Mutating a nanobody against an archaeal winged helix-turn-helix regulator

The target is a winged helix-turn-helix transcriptional regulator from Candidatus Lokiarchaeota archaeon, or possibly one domain of it: MKPQDVEKNIQALNKVANRIINDIESEEEEDSTEDSDEETVDEIKRLIVNLLNGTEMSTPELRRYFKLSNTQIWKIMYDLENSHQIKRTDKKEGRAVVWTAN

The starting binder is a 116-residue nanobody: QVQLVESGGGLVRTGGSLRLSCAASGSTSDILYRKWYRQAPGLQREWIATILKDGTVHYASSVEGRFTGSRENEETVYLYLNNLEPEDTAVYYCEVFLLSTEQNYWGQGTQVTVSS

Predicted structure:
Amino acid sequence: MKPQDVEKNIQALNKVANRIINDIESEEEEDSTEDSDEETVDEIKRLIVNLLNGTEMSTPELRRYFKLSNTQIWKIMYDLENSHQIKRTDKKEGRAVVWTAN
Amino acid sequence: QVQLVESGGGLVRTGGSLRLSCAASGSTSDILYRKWYRQAPGLQREWIATILKDGTVHYASSVEGRFTGSRENEETVYLYLNNLEPEDTAVYYCEVFLLSTEQNYWGQGTQVTVSS
């Protein structure tokens, strides 16, 4: 049995995380929800740190992949950088910062 | 949870090519990205590629231009290894992270051996 029948929730997952997973397949609109709760933001942070373990991605690419606003993605990246979970690389994508995990 | 099985490894000569496969089963709809790693004897595990759900692939500089990752479907990704050299000899692993379990899942690996 696949867990996706109960909409984005493998019955115990955070709504935003499941929605992010489902929305990546749709290539659709950005979610404009600005008031994600702190638990939801923490889950997105964990996804980003894990993704960046080994991988290098720019801020715009992360924003698009996770369907976040500019305000949301920069707050997340700033928090992760200040807590030393991510770092800037020497690469640039145009003028964009390229990140990887520490 | 998810199970991963790598396959397609083997013995090839320098300059040869292989296609590795990573097949996932279980909660495959939860997979946001799949990563390829390799580990040669006596060395640390090395990240080599990340394949995103939208088909975008990021590569380590050591393999860029020679290796190509692709997403075949929701269950299977590939890694095409071209222009192989002896230093590419390693066990190649596929990995995912699932937020629902907060765990990384790995396959048992597939051996690639490149002879001179």
């Amino acid at each position: 049995m696949k867990p996706q029948d109960v909409e984005k929730n493998i019955q115990a997952l955070n709504k935003v995380a499941n929605r992010i997973i489902n929305d990546i397949e749709s290539e659709e609109e950005e979610d404009s929800t600005e008031d994600s709760d702190e638990e939801t933001v923490d889950e997105i942070k964990r996804l980003i740190v894990n993704l960046l373990n080994g991988t290098e991605m720019s801020t715009p690419e992360l924003r698009r992949y996770f369907k976040l606003s500019n305000t949301q993605i920069w707050k997340i990246m700033y928090d992760l950088e200040n807590s030393h979970q991510i770092k800037r690389t020497d690469k640039k994508e145009g003028r964009a910062v390229v990140w990887t995990a520490n | 949870q998810v199970q991963l099985v790598e396959s397609g490894g083997g013995l090839v000569r320098t300059g040869g090519s292989l296609r590795l496969s990573c097949a996932a089963s279980g909660s495959t709809s939860d997979i946001l990205y799949r990563k390829w790693y390799r580990q040669a004897p006596g060395l640390q595990r090395e990240w080599i590629a990340t394949i995103l759900k939208d088909g975008t692939v990021h590569y380590a500089s050591s393999v860029e231009g020679r290796f190509t990752g692709s997403r075949e479907n929701e269950e299977t990704v590939y890694l095409y290894l071209n222009n192989l050299e002896p230093e590419d000899t390693a066990v190649y692993y596929c990995e995912v992270f699932l937020l629902s379990t907060e765990q990384n899942y790995w396959g048992q690996g597939t051996q690639v051996t490149v002879s001179s």

Residues are numbered sequentially along each chain, not by an antibody scheme. The site combines the target's helical E43, R46, L47, N50 and L51, its loop from N53 to M57, and its helical Y65. The binder's CDR1 lies over target L47, N50 and L51, its CDR2 meets the loop and Y65, and its CDR3 covers the stretch from E43 to N50.

All structures and outcomes here are computed, not measured. Each step mutates the parent, the best design so far, and only improvements are carried forward.

Should I prioritize K53R, at a CDR2 lysine whose backbone hydrogen-bonds to target Y65? There is no particular reason to, as predicted binding is about the same. Arginine keeps that bond, touches target I21 and forms a salt bridge with E25. The cost of pinning down a flexible, well-solvated side chain may offset these additions.

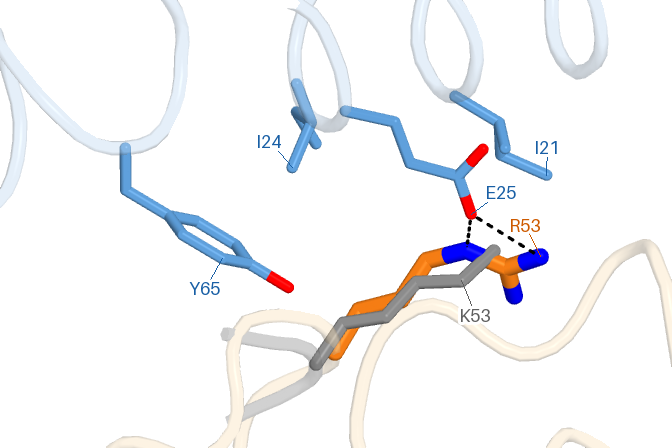
Binder K53R with target I21, I24, E25 and Y65, showing the old side chain in gray, the new one in orange and target residues in blue. Dashes in these pictures mark polar contacts in a single prediction; the description keeps to bonds found in a majority of the models.

F97 in CDR3 rests against target L47 and N50, so does F97Y make the binder stick better? Yes, it improves predicted binding and joins the parent. Tyrosine touches the same residues, while binder Y33 loses its hydrogen bond to target N50. A ring with a hydroxyl may suit this partly polar surface, but the contacts do not explain the gain.

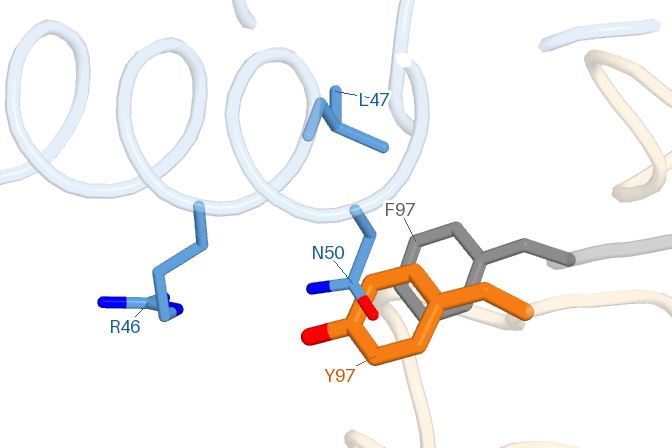
Binder F97Y with target R46, L47 and N50.

Y33 in CDR1 lies against target N50 and L51 and hydrogen-bonds to the backbone of L47 and L51. Is Y33F a good idea or a bad one? A good one: predicted affinity rises, and the mutation is kept. The binder shifts, with F33 still against target N50 and L51, while binder L32 loses touch with target L13. The hydroxyl's bonds are gone, but they may only have been repaying the cost of removing it from water.

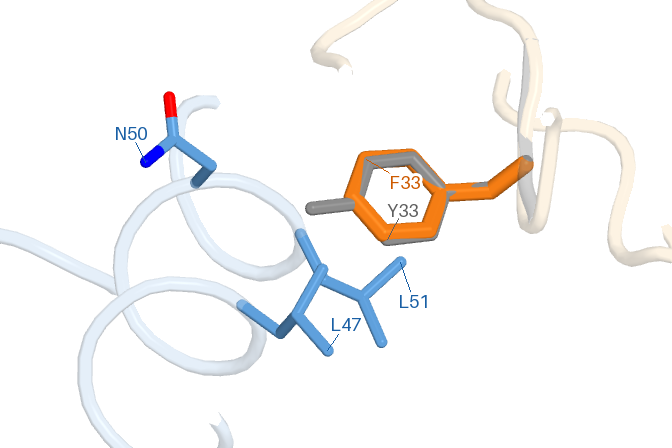
Binder Y33F with target L47, N50 and L51, the old binder overlaid on the new pose.

How does K53R rate in this updated parent, where the lysine's backbone still bonds to target Y65? Most likely neutral, by the prediction. Arginine again preserves the bond, reaches target I21 and pairs with E25, which suggests that this salt bridge is worth little.

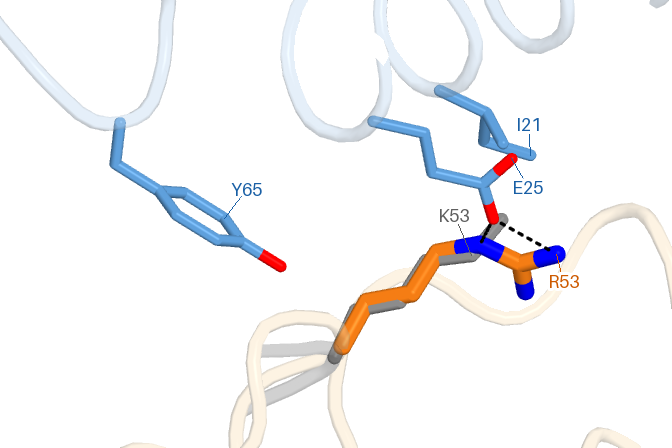
Binder K53R with target I21, E25 and Y65.

Will D30N, at a CDR1 aspartate that only grazes target I21, let the binder engage more strongly? No, it is expected to bind about as strongly. Asparagine brushes target N14, A17, N18 and I21. With contact this light, the negative charge probably matters little.

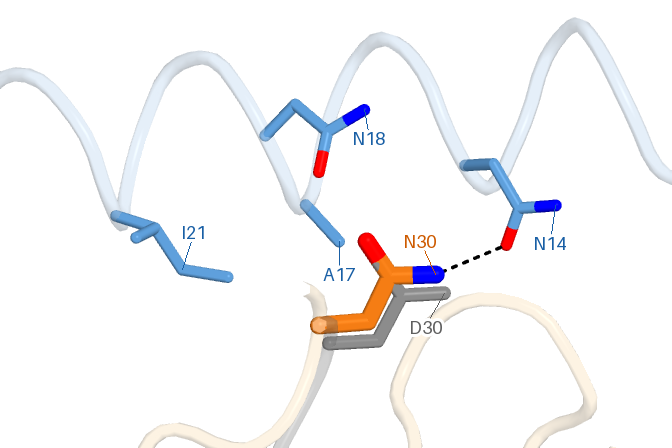
Binder D30N with target N14, A17, N18 and I21.

Does L52D deserve priority, given that this CDR2 leucine leans on target Y65? No, deprioritize it, because predicted binding falls sharply. Aspartate still touches target Y65, but the pose moves and binder K53 loses its backbone bond to that tyrosine. The likely trouble is a charge partly buried against an aromatic ring, where a hydrophobic side chain fits more easily.

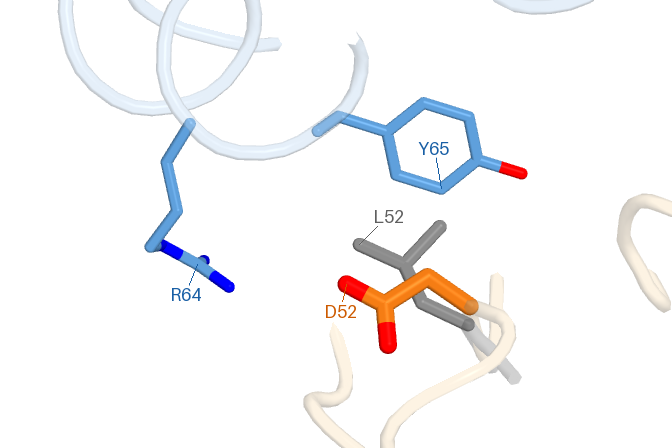
Binder L52D with target R64 and Y65, the old binder overlaid on the new pose.

L32 in CDR1 touches target I21 and L47, and its backbone hydrogen-bonds to Y65. Does L32W help the binder stick? Yes, modelled binding improves, and L32W joins F97Y and Y33F in the parent. In a shifted pose, tryptophan keeps the backbone bond and nestles among target L13, L47, Y65 and F66. Binder F33 also gains contact with target L47, and binder K53 with target Y65. The broad indole ring probably fills this hydrophobic patch more fully than leucine does.

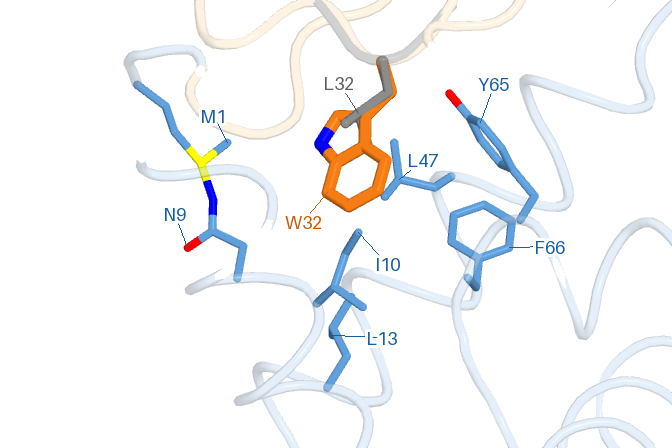
Binder L32W with target residues including L13, L47, Y65 and F66, the old binder overlaid on the new pose.

Now that binder K53 rests on target Y65 as well as bonding to it, is K53R a good idea or a bad one? Neither, really, as computed binding holds steady. Arginine retains both interactions and reaches target P3. Binder W32 picks up target M1 and K2, while binder F33 loses target L47. Lysine and arginine appear interchangeable here.

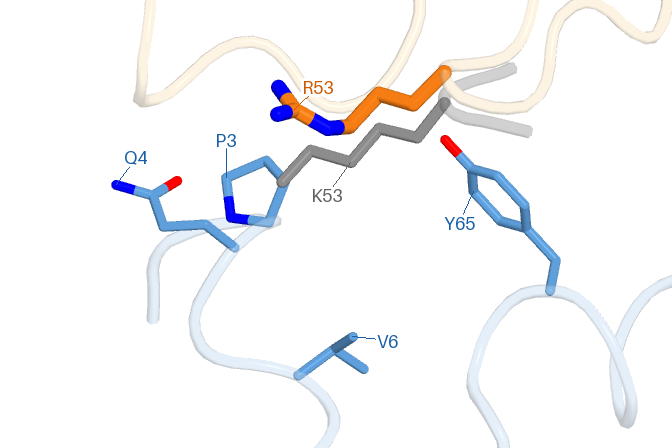
Binder K53R with target P3, Q4, V6 and Y65.

How would you rate D54N, at a CDR2 aspartate lying against target Y65? It is most likely neutral for predicted binding. Asparagine makes the same contact, though binder F33 slips off target L47. The two side chains have similar shapes, and the contact seems not to need a charge.

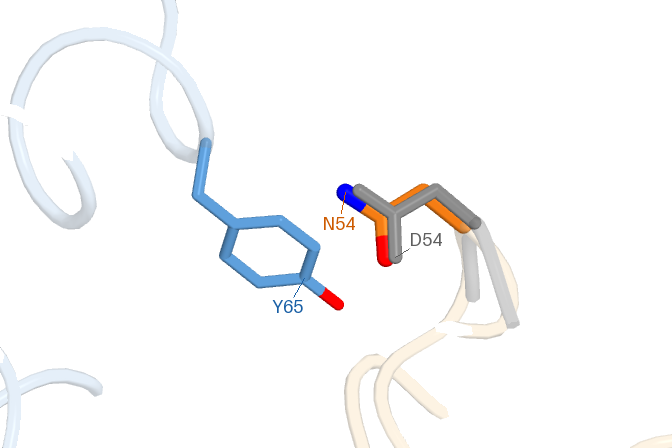
Binder D54N with target Y65, the old binder overlaid on the new pose.

Binder F33 touches target L47, N50 and L51 in the parent. Will restoring its hydroxyl with F33Y strengthen engagement? No, predicted strength is about the same, so F33 stays. Tyrosine keeps those contacts and regains its bonds to the backbone of target L47 and L51. Phenylalanine's earlier advantage does not show alongside binder W32, so it seems to depend on the surrounding residues and pose.

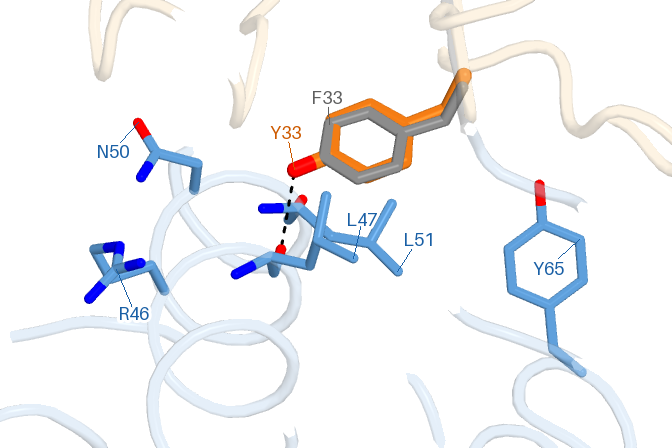
Binder F33Y with target R46, L47, N50, L51 and Y65.

Should I favor making S29L, at a CDR1 serine that just skims target K2 and P3? Not particularly, since expected binding hardly changes. Leucine finds no consistent partner on the target, so its extra hydrophobic surface probably goes unused.

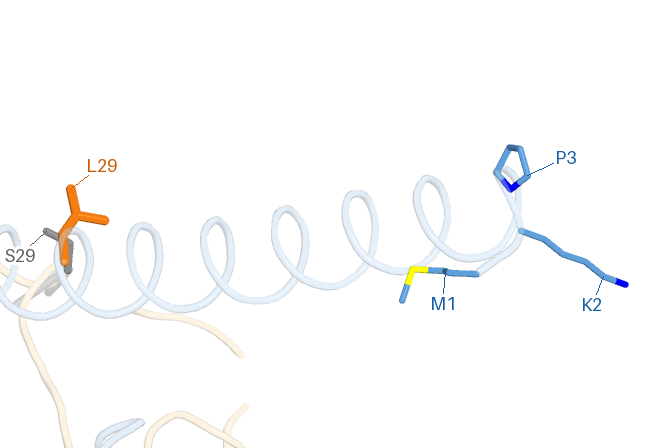
Binder S29L with target M1, K2 and P3.

Binder L52 now sits against target M57 and Y65. In your view, does L52I give a better grip? No, it makes predicted binding worse. Isoleucine keeps both contacts and adds target L51, and binder W32 gains target M1 and K2. However, binder K53 loses both its backbone bond and its contact with target Y65, and binder F33 loses target L47. Branching closer to the backbone may nudge CDR2 out of place. L52D costs the same bond, suggesting that leucine's shape matters along with its hydrophobicity.

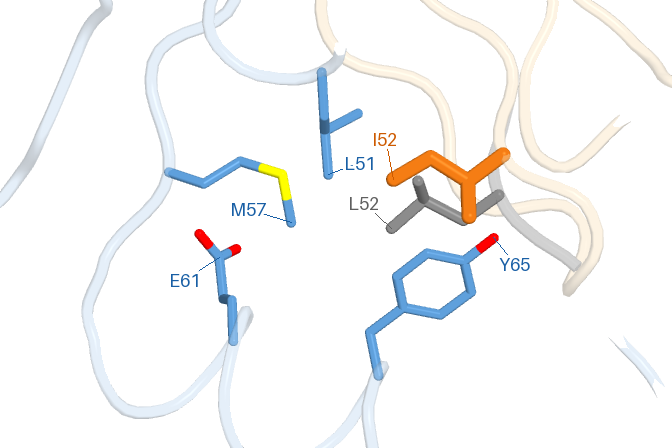
Binder L52I with target L51, M57, E61 and Y65.

T50 in CDR2 touches and hydrogen-bonds to target T55, so is T50D a good idea or a bad one? A bad one, as modelled binding drops. Aspartate keeps both interactions, but binder K35 loses its bond to the backbone of target N50. The new carboxylate may be costly to bury, or may draw that lysine away from the target.

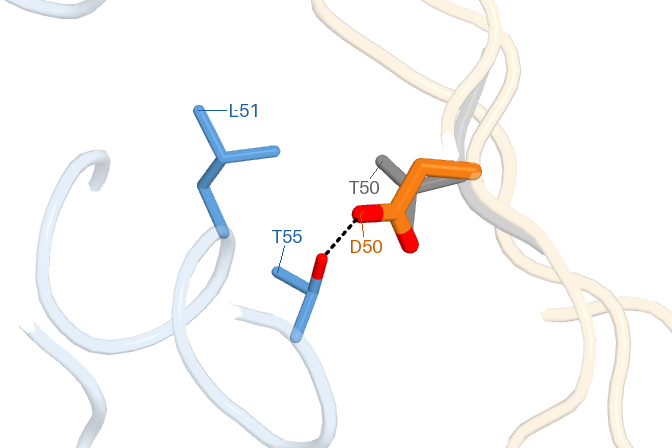
Binder T50D with target L51 and T55.

What is the verdict on Y97D, where the CDR3 tyrosine now lies along target R46 and N50? Most likely harmful, with a large predicted loss of binding. Aspartate touches only target N50 and forms no salt bridge with R46, despite the opposite charge. It probably lacks the reach and flat surface that phenylalanine and tyrosine both offer this helix.

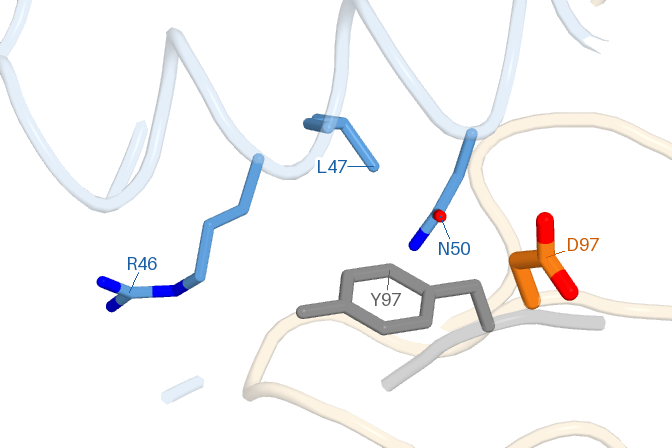
Binder Y97D with target R46, L47 and N50.

Will L99I, at a CDR3 leucine contacting target E43 and L47, make the binder hold more tightly? No, about as tightly, according to the prediction. Isoleucine keeps those neighbors and adds target M1 and R46. This position seems less sensitive to branching than binder position 52.

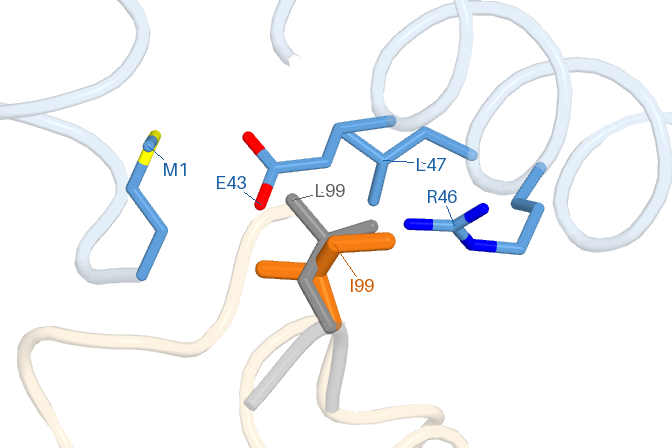
Binder L99I with target M1, E43, R46 and L47.

Should K53P go high on my list, replacing the lysine that touches target Y65 and bonds to it through the backbone? No, move it well down, as predicted binding falls steeply. Proline still touches target Y65, but the backbone bonds to it from binder positions 53 and 32 both disappear. Binder F33 loses target L47, binder K35 no longer rests against target L51, and binder E102 comes near the like-charged target E43. Proline has no backbone NH to donate and restricts the loop's shape, which probably explains why it harms a position that accepts arginine.

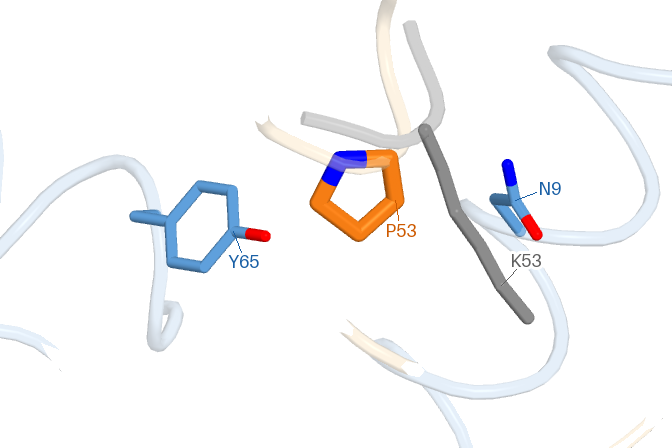
Binder K53P with target N9 and Y65, the old binder overlaid on the new pose.

The best design carries L32W, Y33F and F97Y, has a confidently modelled interface, and is predicted to bind far better than the starting nanobody: QVQLVESGGGLVRTGGSLRLSCAASGSTSDIWFRKWYRQAPGLQREWIATILKDGTVHYASSVEGRFTGSRENEETVYLYLNNLEPEDTAVYYCEVYLLSTEQNYWGQGTQVTVSS

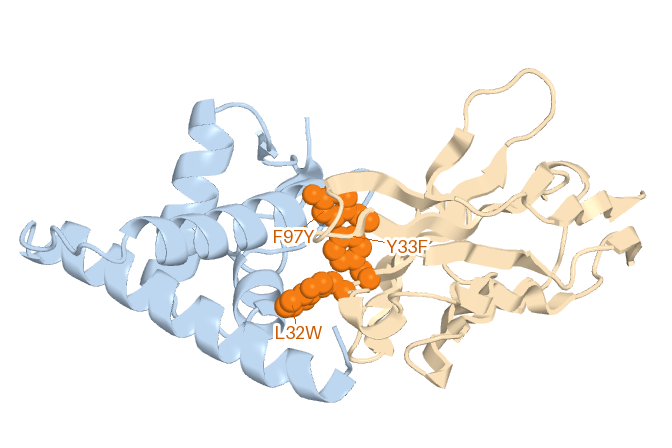
The final complex, with the target in pale blue, the binder in pale orange and the side chains that differ from the start as orange spheres.

What does this target want from a binder? The predictions favor aromatic side chains against its helices: tryptophan at binder position 32 for target L13, L47, Y65 and F66, phenylalanine at 33 for target L47, N50 and L51, and tyrosine at 97 for target R46 and N50. With W32 present, tyrosine serves about equally at 33. In CDR2, they favor threonine at 50 beside target T55, leucine at 52 against target M57 and Y65, and lysine or arginine at 53 with its backbone bonded to target Y65. Binder K35, W47, H58, E102 and N104 also make contacts, though no step tests them.

The predictions argue against aspartate at binder positions 50, 52 and 97, isoleucine at 52 and proline at 53, while the mutations tried at 29, 30, 54 and 99 make little difference. Extra contacts alone are a poor guide, but every step that breaks the backbone bond from binder position 53 to target Y65 lowers predicted binding.